The target is an MbcA/ParS/Xre antitoxin family protein from an unclassified Marinifilum.

Target sequence (its residues carry no prefix): MKQDENKTIDDPTPEDLLVKGVELFGSKVKFDHWMNCPNSFLGEIKPYYLMFESGGIKKIYDELIRLEYGVFR

Starting antibody Fv (heavy chain H: and light chain L:, each numbered sequentially): VH: EVQLVESGGGLVQPKGSLKLSCAASGFTFSDYDMNWVRQAPGKGLEWVARIHKKSYGGVTYYADSVKDRFTISRDDSQSMLYLQMNNLKTEDTAMYYCVRSAFQYWGQGTSVTVSS VL: DIQMTQSPASLSASVGETVTITCRASGNTYLQLAWFQQKQGKSPQLLVYNINNLEDGVPSRFSGSGSGTQYSLKINSLQPEDFGSYYCQHATEISATFGGGTKLEIK

The two are predicted to dock like this:
Amino acid sequence: MKQDENKTIDDPTPEDLLVKGVELFGSKVKFDHWMNCPNSFLGEIKPYYLMFESGGIKKIYDELIRLEYGVFR
Amino acid sequence: EVQLVESGGGLVQPKGSLKLSCAASGFTFSDYDMNWVRQAPGKGLEWVARIHKKSYGGVTYYADSVKDRFTISRDDSQSMLYLQMNNLKTEDTAMYYCVRSAFQYWGQGTSVTVSS
Amino acid sequence: DIQMTQSPASLSASVGETVTITCRASGNTYLQLAWFQQKQGKSPQLLVYNINNLEDGVPSRFSGSGSGTQYSLKINSLQPEDFGSYYCQHATEISATFGGGTKLEIK
């Protein structure tokens, strides 16, 4: 399992989020769908609502990083 | 259900002061950033101020039109948002709305009239 | 800060017509573009968030579109309850900017 150095973006921008999401899901359409579905790892809310919250973009970004590398405990 | 209830509006003279309150219920107040938005009679919406949740530093931001005169603050233990308005001007006359971070939930507003 | 230029400032239409309101941003909104409806004497209500997503309970005759700096709100088959004011908005975790508004009046 490869550890990713890029996961260390500490203050991701909306653009960083879009780039990562499109990379992970393969298209903007698929990423938009994920952003609009309530997410249990983000408190059962649609990720898009977090974009308006302090710290919210980072929470979404970190979840994308977790999904990319298959975090297991 | 989410509810936001503003109070403290009224008639005040120019250069006067007024403190608005917003009582929040139906959600965990401390988890959310909060805003004030105003609307002058017959005019459009104007964002006034934002305060971050304290877990993210409690940072405050203001529109240029109110900077250095208005202070947004919060009391998470009582689920209250405040707007201290000092050195009021006639152009501050408006309906003032308490608004949750994603702008999904708005209060009914409290009216402020600044007039001699 | 991004400025929002909304047009038209007022619009007259009949029940059953289709109308389009436009909003131009001074810069990239990065998907953070919303539309609000305000009926006379009431608080604004969120209609559309993230450019084209309807808030729960909003009728499907409303639709949002756009990209980059150009955005539209379309209302198909106007109903009597749709008359009022409409605002576009760009907002972030720091601040918000509203368009100047469009008053939609019955013809």

All structures and changes in binding below are computed predictions, and none has been confirmed by measurement.

The first mutant changes H:tyrosine 56 to histidine in CDR-H2, where the tyrosine rests against the target's loop residues Ser54 and Gly55. Per the model, binding moves neither up nor down, so the starting design remains the current lead. Histidine covers the same residues, suggesting that either flat ring serves.

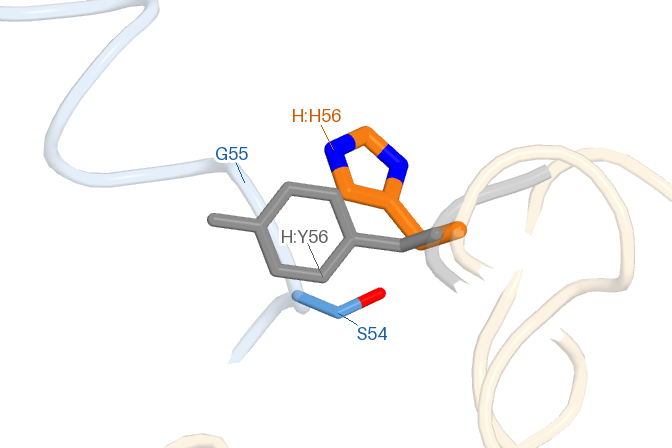
H:tyrosine 56 to histidine beside Ser54 and Gly55, with the old side chain gray, the new one orange and target residues blue. In every panel, a dashed line is a polar contact in that particular model; a bond that most other predictions lack is treated as absent in the text.

Next comes H:glutamine 104 to isoleucine in CDR-H3. The glutamine lies against the target's Tyr49 and hydrogen-bonds to it. The predicted verdict is neutral, and the lead stands. Isoleucine keeps the packing without the bond, so that bond probably adds little, or nonpolar contact compensates.

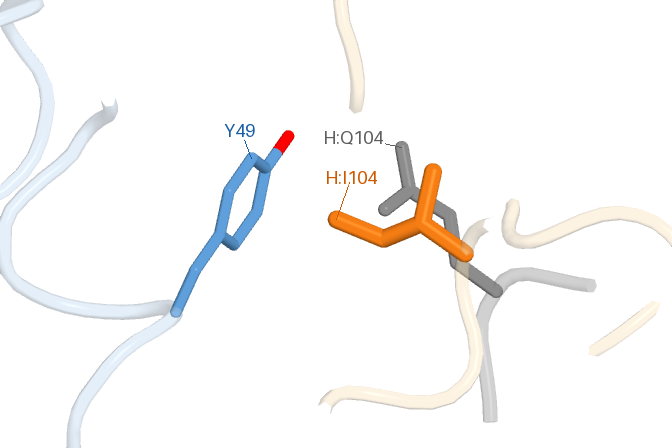
H:glutamine 104 to isoleucine beside Tyr49.

In CDR-L3, we change L:glutamate 93, which touches Ser54, to arginine. Against the current lead, the predicted hold is looser, and the mutant is dropped. Its placement is uncertain. A positive charge might seem to suit nearby Glu53, but arginine may be too bulky here.

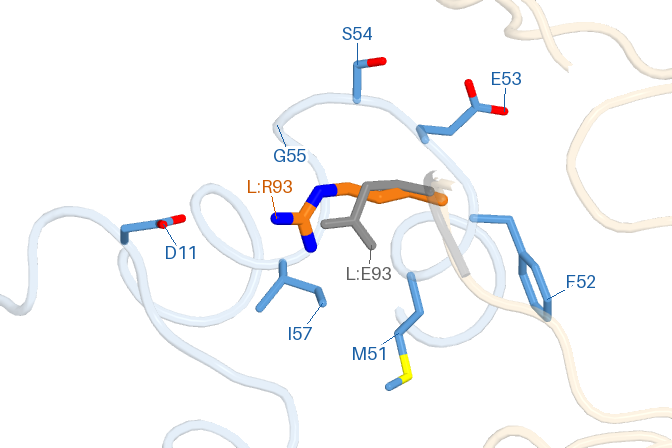
L:glutamate 93 to arginine near Phe52, Glu53 and Ser54.

Now L:glutamate 93 to methionine is paired with H:lysine 53 to asparagine. This CDR-H2 lysine forms a salt bridge with Glu53 and hydrogen-bonds to Ser54's side chain and backbone. Modelled binding falls sharply, and the lead stands. No reliable pose emerges. Neutral asparagine cannot form the salt bridge, a plausible cost, though methionine may share the blame.

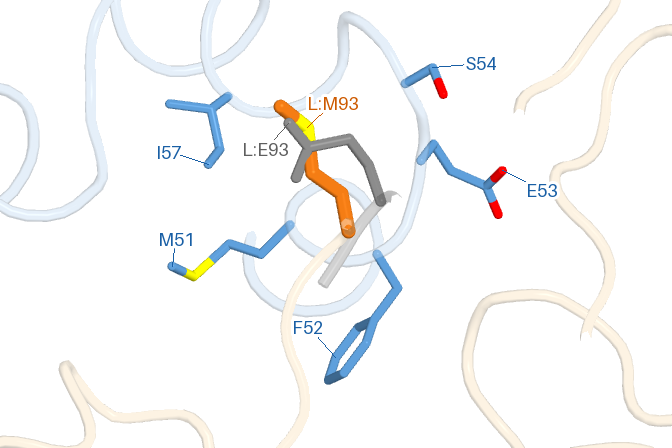
L:glutamate 93 to methionine near Phe52, Glu53 and Ser54.

The following mutant combines H:alanine 102 to serine in CDR-H3 with L:asparagine 53 to serine in CDR-L2. The alanine sits against Phe52, and the asparagine hydrogen-bonds to Asn36. The prediction is a loss, so neither is kept. H:Ser102 touches both Tyr49 and Phe52, while L:Ser53 makes no lasting contact. The lost bond or a hydroxyl among aromatic rings could be responsible.

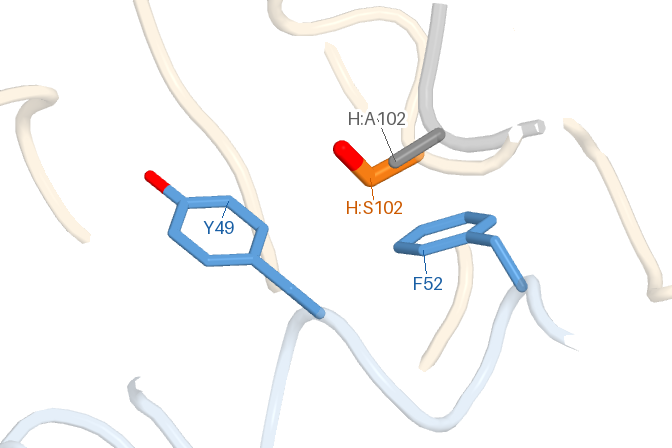
H:alanine 102 to serine beside Tyr49 and Phe52.

In CDR-H1, we try H:aspartate 33 to phenylalanine. Despite its like charge, the aspartate nestles against Glu53, sharing a backbone hydrogen bond with it, and also bonds to Ser54's side chain and backbone. The predicted hold is far looser, and the mutant is discarded. It cannot be placed reliably. Phenylalanine has no hydrogen-bonding side chain and probably crowds this polar loop.

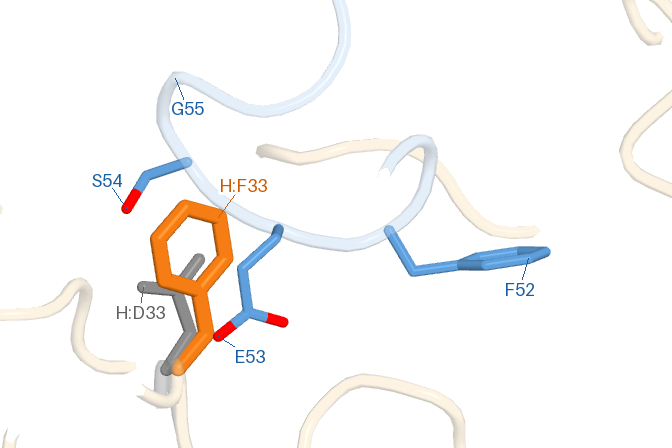
H:aspartate 33 to phenylalanine, laid onto the earlier design's pose, near Glu53 and Ser54.

Next, H:glutamine 104 to alanine removes the side chain bonded to Tyr49, while L:leucine 31 to isoleucine alters a CDR-L1 residue that grazes Lys28 and Tyr48. Modelled binding stays about level, and the lead is unchanged. H:Ala104 only brushes Tyr49, L:Ile31 meets Met51, and L:Tyr49 loses its hydrogen bond to Lys46. These effects may be small or may cancel.

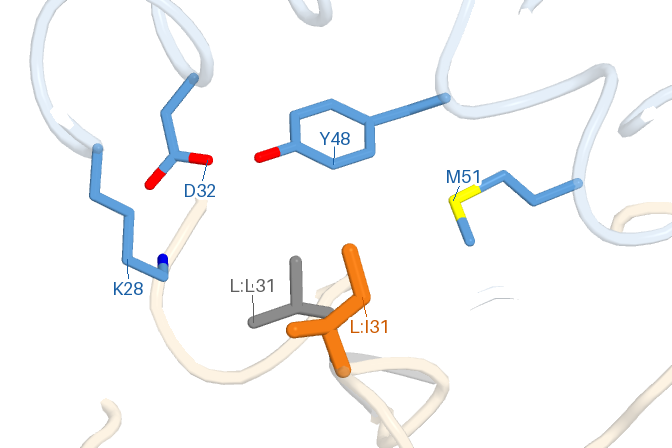
L:leucine 31 to isoleucine near Lys28, Tyr48 and Met51.

H:alanine 102 to serine, at the Phe52 contact, now appears alone. The computed verdict is a loss, and alanine stays. The pose is uncertain, but the substitution is evidently unfavorable in this background, perhaps because a hydroxyl is costly to bury there.

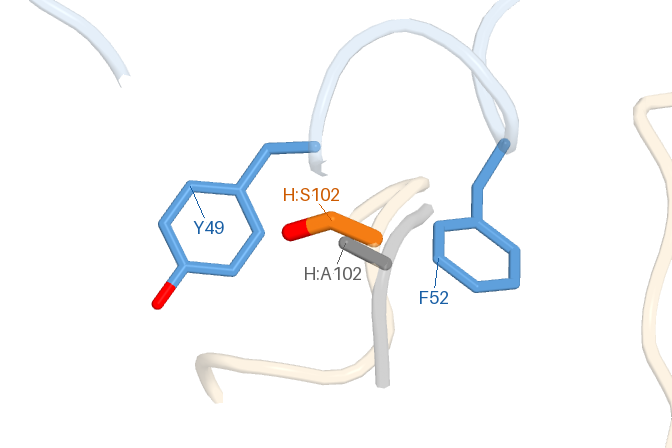
H:alanine 102 to serine near Tyr49 and Phe52.

We return to the residue touching Ser54 with L:glutamate 93 to serine. The predicted hold is firmer, and this mutant becomes the current lead. Serine lies against Glu53, and H:Ala102 gains contact with Tyr49. Arginine and methionine also removed the negative charge, so the advantage probably involves small size as well.

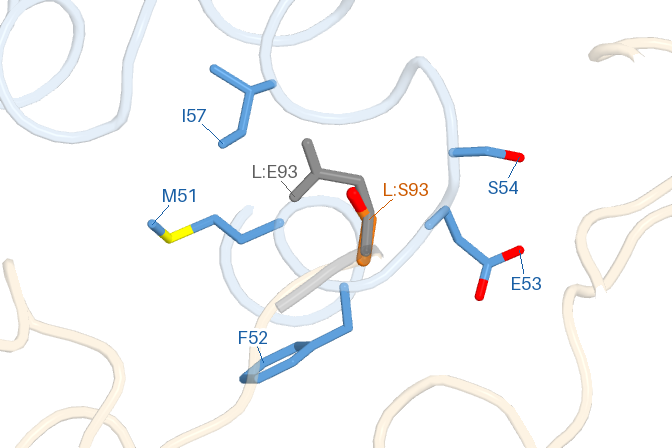
L:glutamate 93 to serine near Glu53 and Ser54.

On this lead, H:aspartate 33 to asparagine alters the contact with Glu53 and Ser54. It comes with L:tyrosine 49 to phenylalanine, at a framework residue that touches Tyr48 and hydrogen-bonds to Asn36 and Lys46. Per the model, binding drops steeply, and both are rejected. There is no dependable pose. Both substitutions preserve shape but alter hydrogen bonding, and either could be at fault.

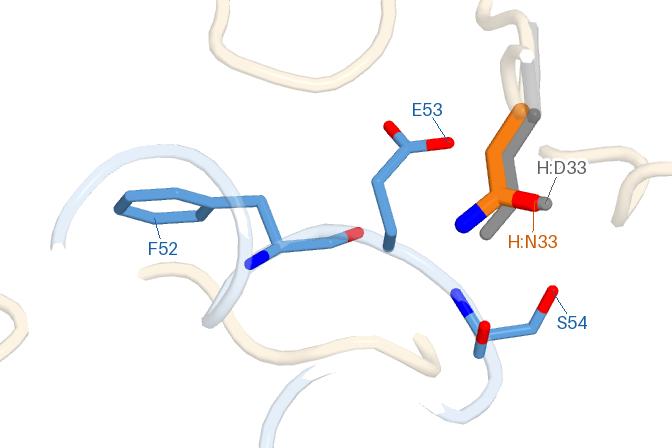
H:aspartate 33 to asparagine, laid onto the earlier design's pose, near Glu53 and Ser54.

The next mutant combines H:alanine 102 to serine, H:glutamine 104 to glutamate, L:leucine 31 to phenylalanine and L:leucine 33 to phenylalanine. Both heavy-chain residues contact Tyr49, and the alanine also meets Phe52. The leucines graze Tyr48, with L:Leu31 also near Leu18, Lys28 and Asp32. The prediction is a large loss, so the lead stands. Without a trustworthy pose, we cannot separate added bulk from changed polarity and charge.

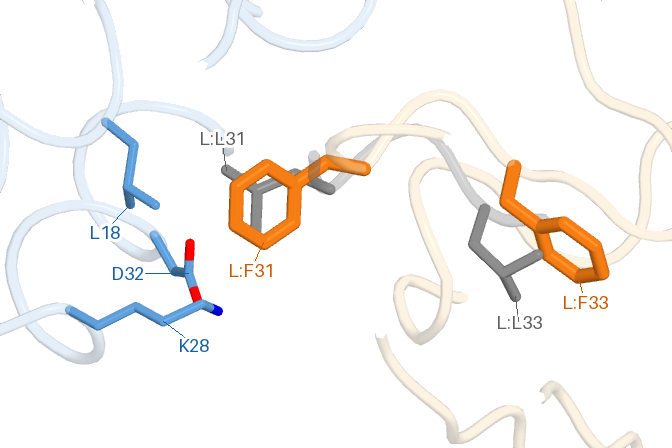
L:leucine 31 and L:leucine 33 to phenylalanine, with Leu18, Lys28 and Asp32.

H:alanine 102 to serine, against Tyr49 and Phe52, is now paired with L:tyrosine 30 to threonine. This CDR-L1 tyrosine touches the helical residues Pro14 and Glu15 and hydrogen-bonds to the latter. The predicted hold is firmer, and both enter the current lead. Each retains its predecessor's contacts, while L:Leu31 gains Met51 and L:Asn53 loses its bond to Asn36. A smaller residue may let CDR-L1 settle closer. Since the serine alone was unfavorable earlier, threonine is the likelier contributor, but it is not tested alone.

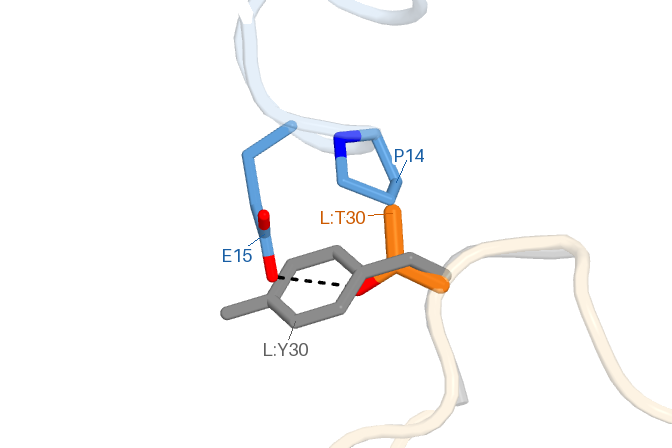
L:tyrosine 30 to threonine beside Pro14 and Glu15.

In CDR-H2, we change H:arginine 50, which hydrogen-bonds to the backbone of Phe52, to lysine. Modelled binding moves upward, giving a new lead. Lysine keeps that bond. Elsewhere, L:Thr30 gains Leu18, L:Leu31 gains Leu17 and L:Tyr49 settles against Asn36, while H:Ser102 leaves Phe52. The slimmer cation may allow a shift that brings the light chain closer to the target's helices.

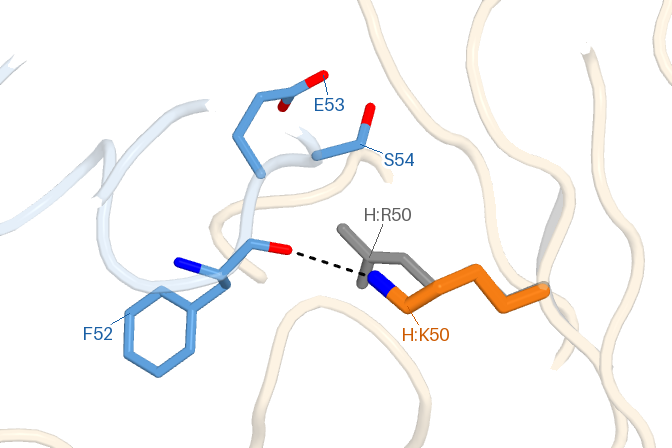
H:arginine 50 to lysine near Phe52, Glu53 and Ser54.

Next come H:tyrosine 32 to leucine, L:leucine 33 to phenylalanine, L:tyrosine 49 to asparagine and L:threonine 92 to serine. L:Tyr49 touches Asn36, Tyr48 and Tyr49 and bonds to Asn36 and Lys46. H:Tyr32 merely brushes Glu53, L:Thr92 brushes Met51 and Phe52, and L:Leu33 has no stable contact. The computed verdict is a gain, and all four are carried forward. L:Asn49 keeps only Tyr48, and the other three remain marginal. However, L:Leu31 gains Phe31, L:Asn53 rests against Asn36 while losing a bond to Asp32, and L:Glu55 lies against Tyr49. Better packing by neighbors may explain the result, though no single substitution can be credited.

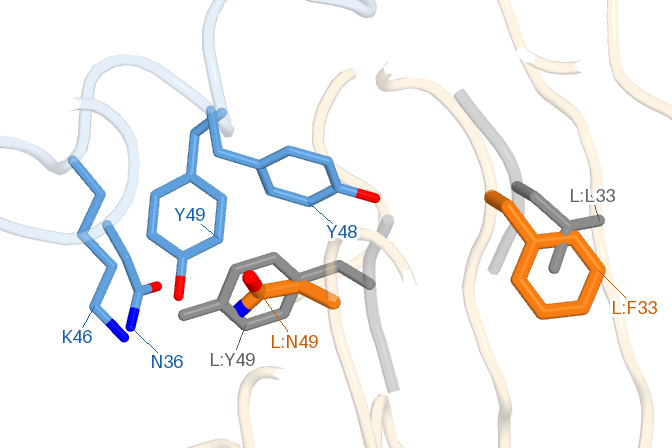
L:tyrosine 49 to asparagine and L:leucine 33 to phenylalanine, with Asn36, Lys46, Tyr48 and Tyr49.

We then combine H:leucine 32 to alanine, L:leucine 31 to tyrosine, L:asparagine 53 to leucine and L:alanine 91 to tyrosine. H:Leu32 grazes Glu53, L:Leu31 lies among Leu17, Leu18, Phe31 and Met51, L:Asn53 touches Asn36, and L:Ala91 meets Phe52. The predicted hold is much looser, and none is kept. H:Ala32 remains marginal, L:Tyr31 retains only Leu18, L:Leu53 shifts to Tyr48, and L:Tyr91 adds Met51. H:Asp33 loses its packing with Glu53, and the hydrogen bonds from H:Lys50 to Phe52 and L:Thr30 to Glu15 disappear. The larger side chains may wedge the partners apart.

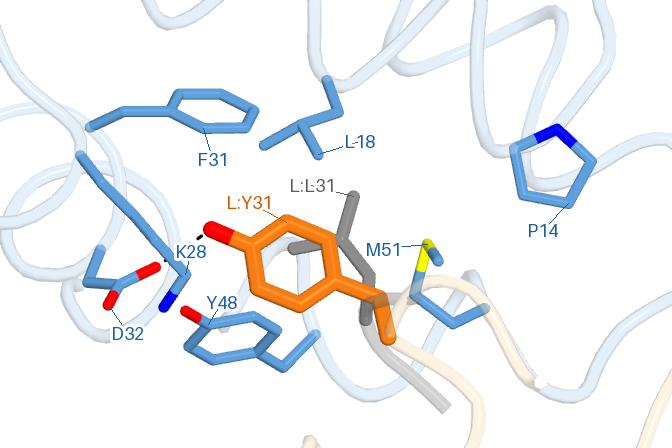
L:leucine 31 to tyrosine near Leu18, Phe31 and Met51.

Another mutant carries H:aspartate 33 to serine, H:tyrosine 56 to phenylalanine, L:asparagine 49 to histidine and L:glutamate 55 to proline. The heavy-chain pair contacts the Glu53 to Gly55 loop, and L:Asn49 touches Tyr48. L:Glu55, in CDR-L2, forms a salt bridge with Lys46 and a hydrogen bond with Tyr49. Per the model, binding falls sharply, and the lead stands. No pose is credible. Losing the two acidic side chains is a plausible but unisolated cause.

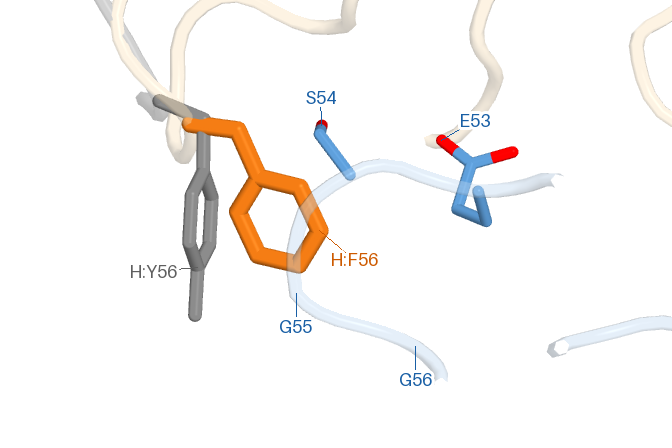
H:tyrosine 56 to phenylalanine, laid onto the earlier design's pose, near Ser54 and Gly55.

The best design is therefore the current lead, which has a confidently modelled interface and is predicted to bind far better than the start. Its substituted residues are H:Leu32, H:Lys50, H:Ser102, L:Thr30, L:Phe33, L:Asn49, L:Ser92 and L:Ser93.

Final sequence: VH: EVQLVESGGGLVQPKGSLKLSCAASGFTFSDLDMNWVRQAPGKGLEWVAKIHKKSYGGVTYYADSVKDRFTISRDDSQSMLYLQMNNLKTEDTAMYYCVRSSFQYWGQGTSVTVSS VL: DIQMTQSPASLSASVGETVTITCRASGNTTLQFAWFQQKQGKSPQLLVNNINNLEDGVPSRFSGSGSGTQYSLKINSLQPEDFGSYYCQHASSISATFGGGTKLEIK

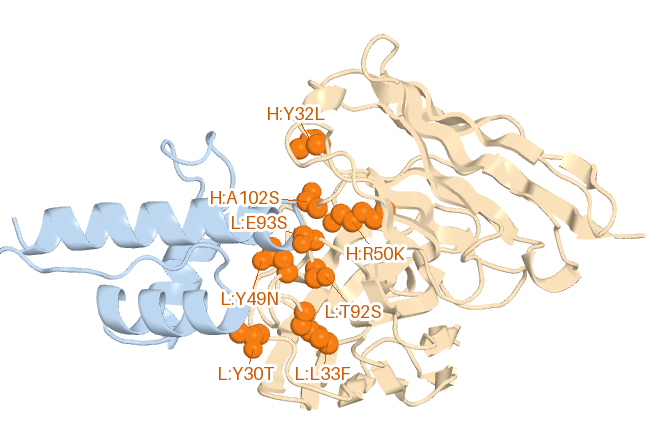
The whole final complex, with the target pale blue, the binder pale orange and side chains that differ from the start as orange spheres.

At the target's Glu53 and Ser54, the predictions favor precise polar partners: aspartate at H:33 and lysine at H:53, with a flat ring at H:56 over Ser54 and Gly55. Lysine is preferred to arginine at H:50 for bonding to the Phe52 backbone, and a small serine suits L:93.

On the helices, the favored design places compact residues: L:Thr30 at Pro14, Glu15 and Leu18, L:Leu31 in the hydrophobic patch of Leu17, Leu18, Phe31 and Met51, and L:Ala91 against Phe52. L:Gln32 hydrogen-bonds to the Met51 backbone, L:Asn49 and L:Asn50 meet Tyr48, and L:Glu55 pairs with Lys46 and Tyr49. H:104 appears tolerant, while serine at H:102 depends on its context.

The predictions argue against replacing H:Asp33 or putting long side chains at L:93. More tentatively, since these changes came only in combinations, they discourage aromatic rings at L:31 and L:91 and the removal of the salt bridges made by H:Lys53 and L:Glu55.